Shaping a minibinder against a nucleoside-diphosphate sugar epimerase

The target is a nucleoside-diphosphate sugar epimerase from Actinomycetes. Its binding site is a largely hydrophobic surface of helices and loops, rich in leucine and proline, with a few arginines around it. The binder has 78 residues in three helices, the second supplying most of the interface. Nothing here comes from a binding experiment: every structure and every outcome is a prediction.

Target sequence: MSRVIIAGASGLIGSSLVTALKDRGDEVVRLVRRGSGGESSPGAATWDPSARQLDPSVLEGADAVIVLNGASIARIPWTRSYRRTLAVSRRDPVRTVVTALHTMQGERPRLLSASAVGYYGSRPGERLTETDPAGTGFLAGLCEAWEREALSADDVTDVSLLRTASLLDQDALLRPLIPLTLAGLAGPLGPGDQVLPWITREDEVRAILHVLEAGLTGPVNLASPARTTFDELGREVADRLHRPYWLPVPAPLLRATMGRGPAEGLLLADADVRPTALEDSGFTFRHPGLGSALDAALTH

Starting binder: MSEREKYRKKIRKEIKKLLPELKKLKKSAKGSSKSPKKIPKVRMKLVIYILIASINDENDSSLSPEIAEIIDILLKLQ

Folding the sequences together gives this model.
Amino acid sequence: MSRVIIAGASGLIGSSLVTALKDRGDEVVRLVRRGSGGESSPGAATWDPSARQLDPSVLEGADAVIVLNGASIARIPWTRSYRRTLAVSRRDPVRTVVTALHTMQGERPRLLSASAVGYYGSRPGERLTETDPAGTGFLAGLCEAWEREALSADDVTDVSLLRTASLLDQDALLRPLIPLTLAGLAGPLGPGDQVLPWITREDEVRAILHVLEAGLTGPVNLASPARTTFDELGREVADRLHRPYWLPVPAPLLRATMGRGPAEGLLLADADVRPTALEDSGFTFRHPGLGSALDAALTH
Amino acid sequence: MSEREKYRKKIRKEIKKLLPELKKLKKSAKGSSKSPKKIPKVRMKLVIYILIASINDENDSSLSPEIAEIIDILLKLQ
């Protein structure tokens, strides 16, 4: 039985992770903002990451603190203001937890801090492991700065960086694909051969639990081992929905209509991300292949 | 109005403009599988606007009924 502190517990990953921890008998404390309405709930502790306020006693006796906060990159357009929101919404929670970790006396929880495979940028033809450096572009720089905030706790505790791939889920990666496919408008977005790393929501949660139990430190790619191109994904979705896959959208049109940043970062990036740390430490995926993963994701 | 809200309002307006055009095309294509010359342009606009609307992470249900009606019309025009 472990005691785990979670920031960002209301999000897609966070809520599933809270449920999984409680189901296995762990004590879970969720960090909630003052005035959010959640502070009276059992298992909640208040904090204010925008003011860097977290009572370090909240972390006392915890085995881990998991920080999952961050505004969605899937909100178009990426205005200058929204780019700042993306950065601040990741920096402030992590920096607040790290500050609290530094002020503690004695034993400290280990830190598991969210990141993303956007760290790697777009690198066609490369097999990307946790030892590869950051790529280029807005998302790579965002992830690099995000990880740097978490790594400032390295002097006082173990730090894990959770480089999550695209969630294969109806509320994430499948959100645009399903209506396009049902409408008979599915087809390559851009070249179609760009490699798209993904992971199911279930395996994301299982992988985070594995990072905790196996004591993995440093960067960990949370990605399915199945190398998948956008076309392979799109065709499998179309097959399961009994709809055609035929209508290509040129990359320049995506850039012109969505903006270069979102088009490059969300749809056009090519990154063959390998789950090396997970596999080397004995993690087994429930949905390692695309077919099983889509069967599960499309039923719920 | 923020830049994001202006963008979303523009996308909503474009979707709403396309719905009467689709209804008109559905009416003229009744009993025929042959698509009018304007359907390819409408299809590409719809891909872009449905993609952008779906990508955005907000629960903006004000577009859901229009998107559902567009899907229904497109299924009947195939």

Each round mutates the reference, meaning the best design so far, and is compared with it.

The first round, N56A, is disfavored by the calculation. Binder Asn56, on the second helix, lies against target Ile76 and hydrogen bonds to its backbone. Alanine cannot make that bond and only grazes the residue, which probably loosens the hold on this loop.

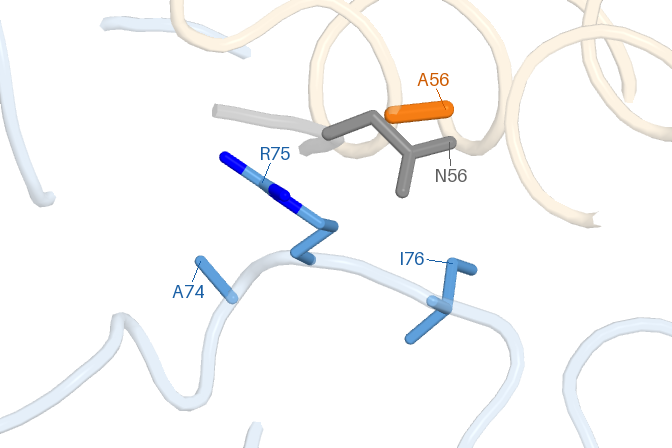
N56A beside target Ala74, Arg75 and Ile76, with the old side chain gray, the new one orange and target residues blue. The close-ups each come from a single predicted structure, whose polar contacts are dashed; a bond that most other predictions lack is treated as absent in the text.

I48Y+I50T comes out far behind in the prediction. In the reference, binder Ile48 rests on target Leu253 and Thr257, and binder Ile50 on target Pro179 and Leu180. The mutant cannot be placed reliably, so there are no new contacts to read. Tyrosine may be too bulky or threonine too polar, but the pair does not tell us which.

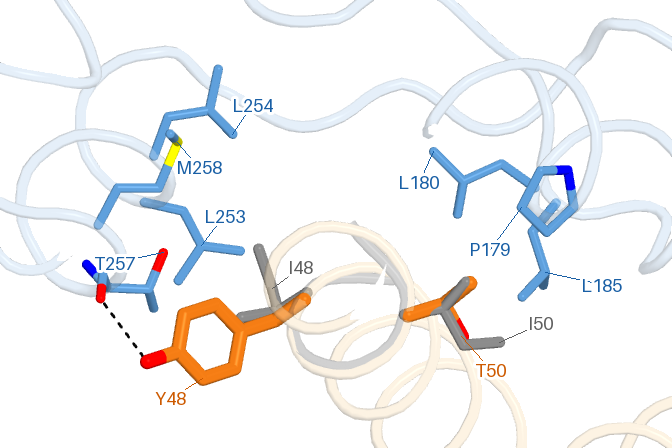
I48Y+I50T with target Pro179, Leu180, Leu253 and Thr257 among the residues shown.

R4H, on the first helix, is favored and becomes the reference. Binder Arg4 lies against target Arg75, putting like charges together. Histidine keeps that contact, adds target Ile76 and Tyr82, and hydrogen bonds to the backbone of Pro77. A compact, mostly neutral ring plausibly relieves the repulsion while fitting the loop more closely.

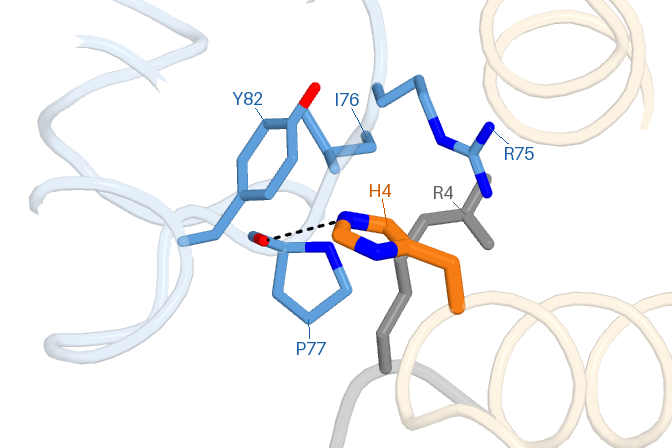
R4H with target Arg75, Ile76, Pro77 and Tyr82.

L63I leaves the prediction about level and is not kept. Leu63, in a binder loop, sits on target Pro179, which isoleucine only brushes. Binder Val47 meanwhile regains a contact with target Leu247, so either the changes offset each other or neither matters much.

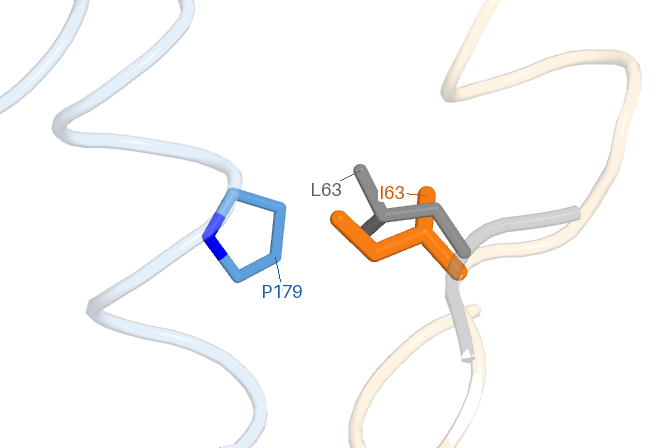
L63I next to target Pro179.

L51A+L75F is strongly disfavored. Binder Leu51 reaches from the second helix to target Pro176, Leu180 and Leu189, whereas alanine hardly meets the first two and misses the last. At binder position 75, phenylalanine leans on target Arg243 just as leucine does. Lost hydrophobic packing at 51 is the likelier cause, though neither mutation is tested alone.

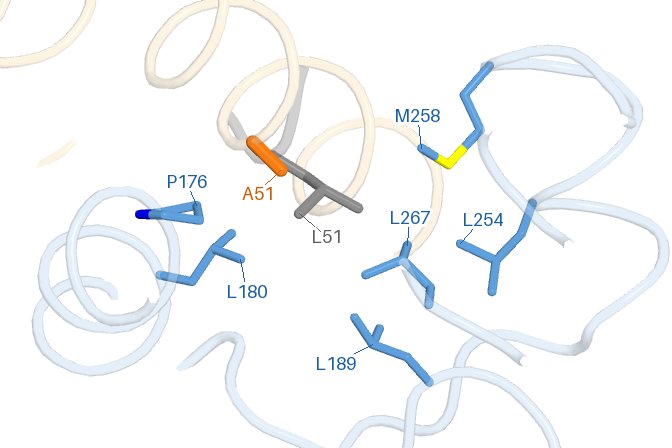
L51A amid target residues including Pro176, Leu180 and Leu189.

With I50L+S54V the design comes out ahead, and both mutations pass into the reference. Binder Ser54 touches target Pro176 and has a backbone-mediated hydrogen bond with Arg175. Valine gives up that bond but lies against Arg175, Pro176 and Pro179, while binder Leu50 keeps target Leu180 and lets go of Pro179. A small nonpolar group seems well suited to the proline rings, but the credit belongs to the pair.

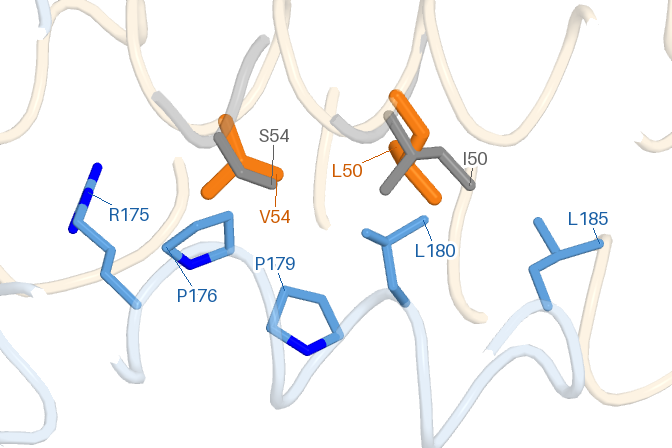
I50L+S54V with target Arg175, Pro176, Pro179, Leu180 and Leu185.

H4I+Y7I falls far behind in the prediction. The mutations remove both binder His4, with its hydrogen bond to target Pro77, and binder Tyr7, which covers target Ile76 and Pro77 and bonds to the backbone of Thr257. No dependable pose emerges. Isoleucine offers neither a flat ring nor a polar group, so the first helix may have lost its anchorage.

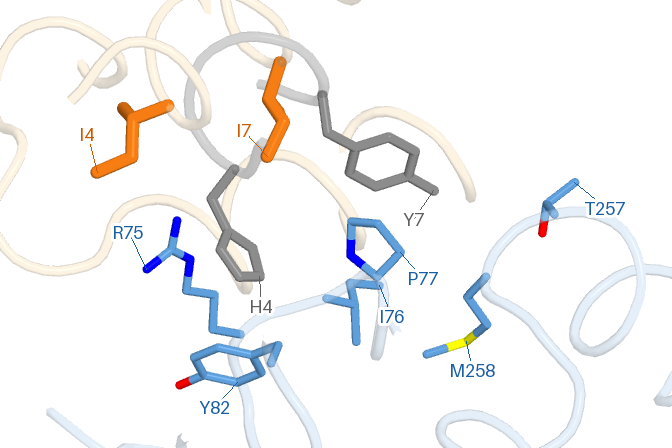
H4I+Y7I with target Arg75, Ile76, Pro77, Tyr82, Thr257 and Met258.

M44Q makes no real difference to the calculation, and the reference stands. Binder Met44 lies on target Val249, Pro250 and Leu253. Glutamine trades Pro250 for Leu247 and hydrogen bonds to the backbone of Pro248. That bond may just repay the cost of bringing an amide onto a greasy surface.

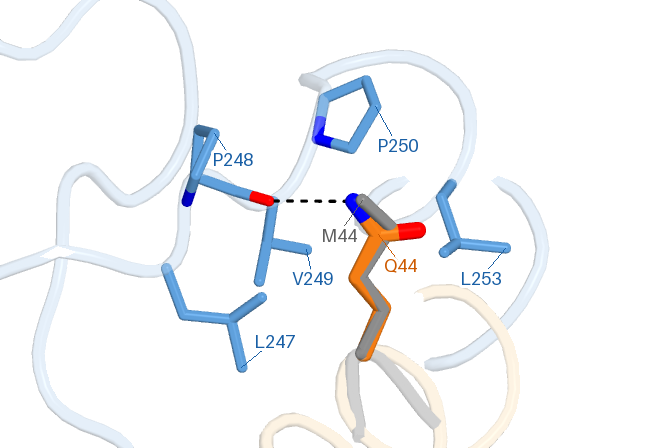
M44Q against target Leu247, Pro248, Val249, Pro250 and Leu253.

The calculation disfavors R43I+D57E. Binder Arg43 stretches across target Leu185, Trp246 and Leu247, and the shorter isoleucine reaches only Leu247. In the binder's loop, Asp57 forms a salt bridge with target Arg175 and a backbone-mediated bond with Arg75; glutamate shows only a backbone-mediated bond with Arg175. Either loss could matter, and new packing by binder Ile39 on target residues 246 to 248 evidently does not compensate.

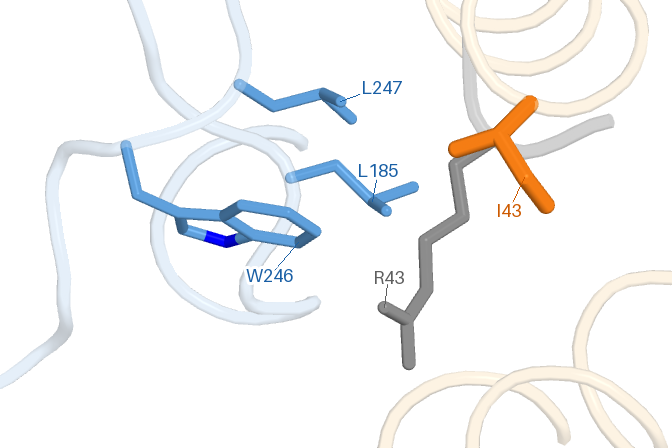
R43I with target Leu185, Trp246 and Leu247.

V54W also comes out behind. Like the binder's valine, tryptophan covers target Pro176 and Pro179, and it extends to Leu180. However, binder Leu50 loses Leu180, and the hydrogen bonds with target Arg175 shift from binder Asn59 and Asp60 to positions 54 and 55. The large ring appears to displace its neighbors.

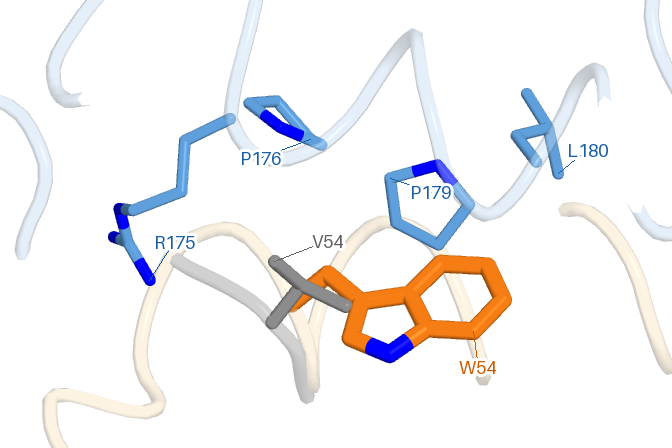
V54W with target Arg175, Pro176, Pro179 and Leu180.

D60L+L75I is disfavored in the prediction. Binder Asp60 has a salt bridge with target Arg75 and a backbone-mediated bond with Arg175, while binder Leu75 now only skims target Leu182 and Arg243. Neither replacement keeps a stable contact. Removing an acid from between the arginines is the more plausible cause, although the pair leaves that unproven.

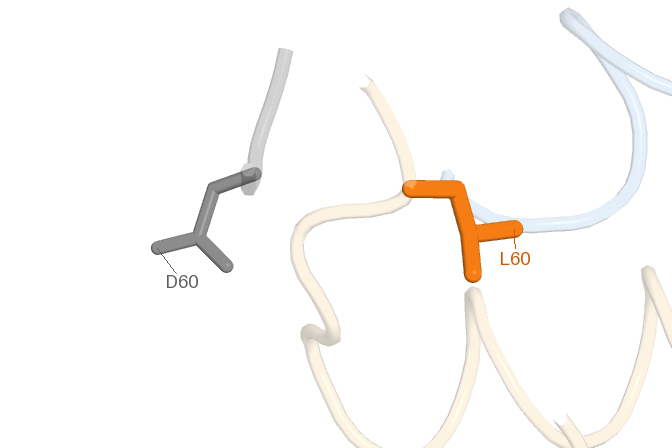
D60L with the old binder laid onto the new pose and no target residue near enough to draw.

S61G is essentially neutral in the calculation and is set aside. Binder Ser61 has a backbone-mediated bond with target Arg175, whereas glycine merely grazes Arg175 and Asp171. Binder Asp57 gains a bond to Arg175 and Glu58 a salt bridge with target Arg75, suggesting a loop that can redistribute its polar contacts.

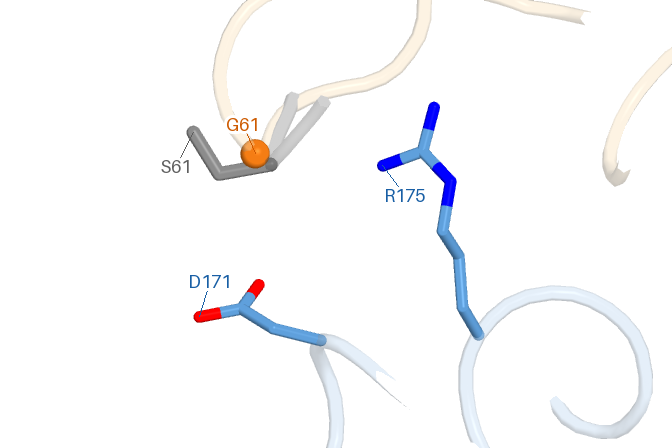
S61G near target Asp171 and Arg175.

M44Q+I55M comes out ahead and becomes the reference. Binder Gln44 again bonds to the backbone of target Pro248 while resting on Val249 and Leu253. Binder Met55 keeps the isoleucine's contacts with target Ile76 and Pro176 and adds Ala74, and binder Leu51 recovers target Leu189. Since M44Q alone is neutral on the same background, the gain probably comes from the longer, more flexible methionine, alone or in concert with the glutamine.

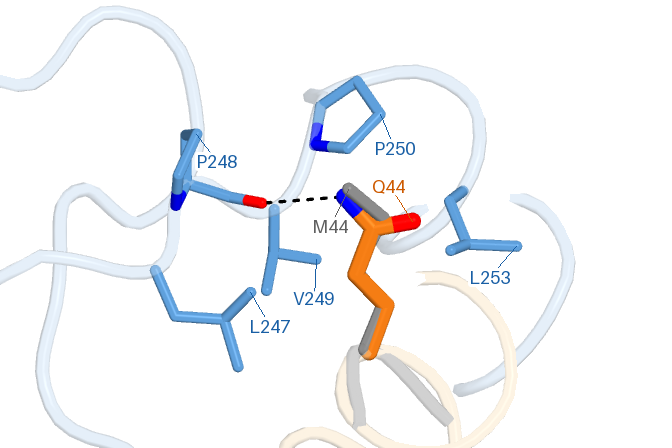
M44Q with target Leu247, Pro248, Val249, Pro250 and Leu253.

E3Q+S61H scarcely moves the prediction and is not carried forward. Binder Gln3 touches and hydrogen bonds to target Thr79 just as glutamate does, so the charge seems dispensable. Binder His61 swaps the serine's bond with target Arg175 for one with Asp171, apparently an even exchange.

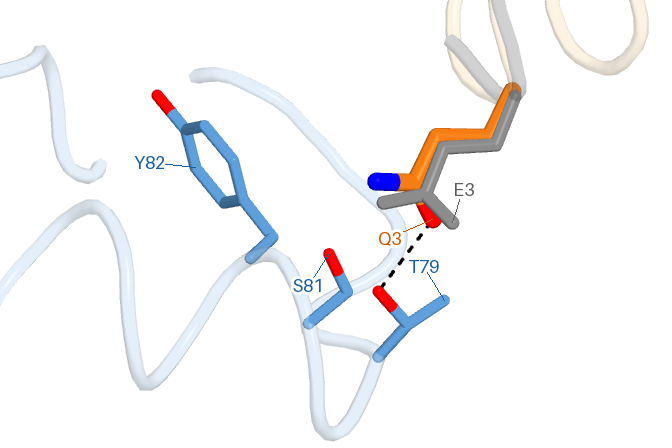
E3Q with target Thr79, Ser81 and Tyr82.

L51I+M55A comes out roughly even, leaving the reference unchanged. Binder Ile51 holds target Leu180 and Leu189 but loses Pro176. Binder Ala55 gives up all of the methionine's packing and shows a backbone-mediated bond with target Arg75 instead. The contacts do not explain why this costs so little, and it cautions against treating Met55 as essential.

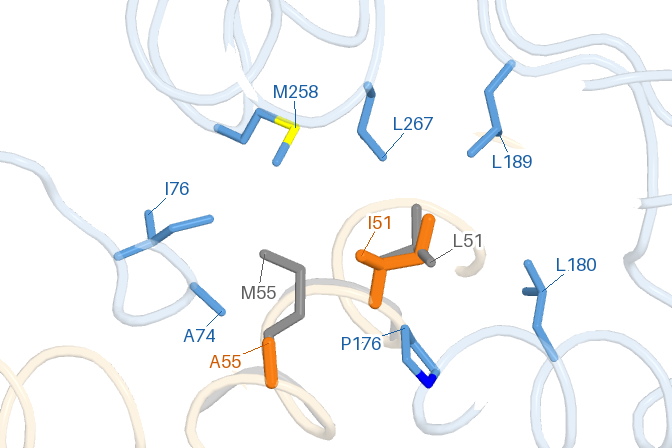
L51I+M55A with target residues including Ala74, Ile76, Pro176, Leu180 and Leu189.

The best design overall carries R4H+M44Q+I50L+S54V+I55M. It comes out far ahead of the start in the prediction, with a confidently modelled interface.

Final binder: MSEHEKYRKKIRKEIKKLLPELKKLKKSAKGSSKSPKKIPKVRQKLVIYLLIAVMNDENDSSLSPEIAEIIDILLKLQ

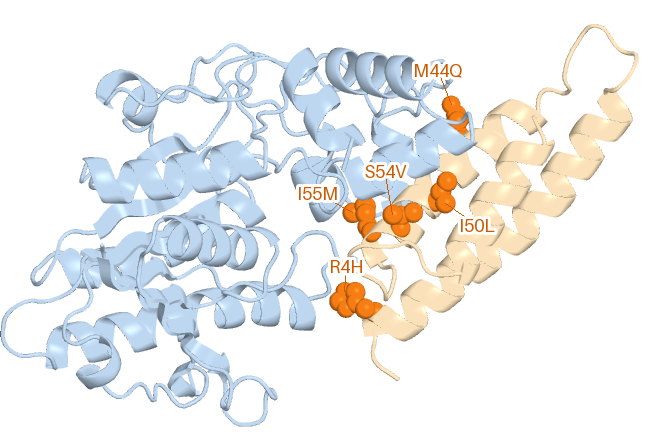
The whole final complex, with the target pale blue, the binder pale orange and side chains that differ from the start as orange spheres.

What the predictions favor against this target is a hydrophobic helix face with polar anchors around it. Binder Val47, Ile48, Leu50, Leu51 and Ile52 form the core, covering target Leu180, Leu185, Val249, Leu253 and their neighbors. Position 51 appears to need a substantial aliphatic side chain, and 54 a small nonpolar one over the target's prolines. Methionine does well at 55 without being indispensable, and 44 accepts methionine or glutamine.

Around that core, the calculations favor histidine at binder position 4 and asparagine at 56, each bonding to the backbone of the target loop containing Ile76 and Pro77. On the evidence of paired mutations, it is also prudent to keep binder Tyr7, the long Arg43, and Asp57 and Asp60 facing target Arg175 and Arg75. Binder positions 3, 61 and 63 look tolerant. The things to avoid are a positive charge at position 4 against target Arg75, a bulky ring at 54, and combinations that hollow out, crowd or add polarity to the hydrophobic core.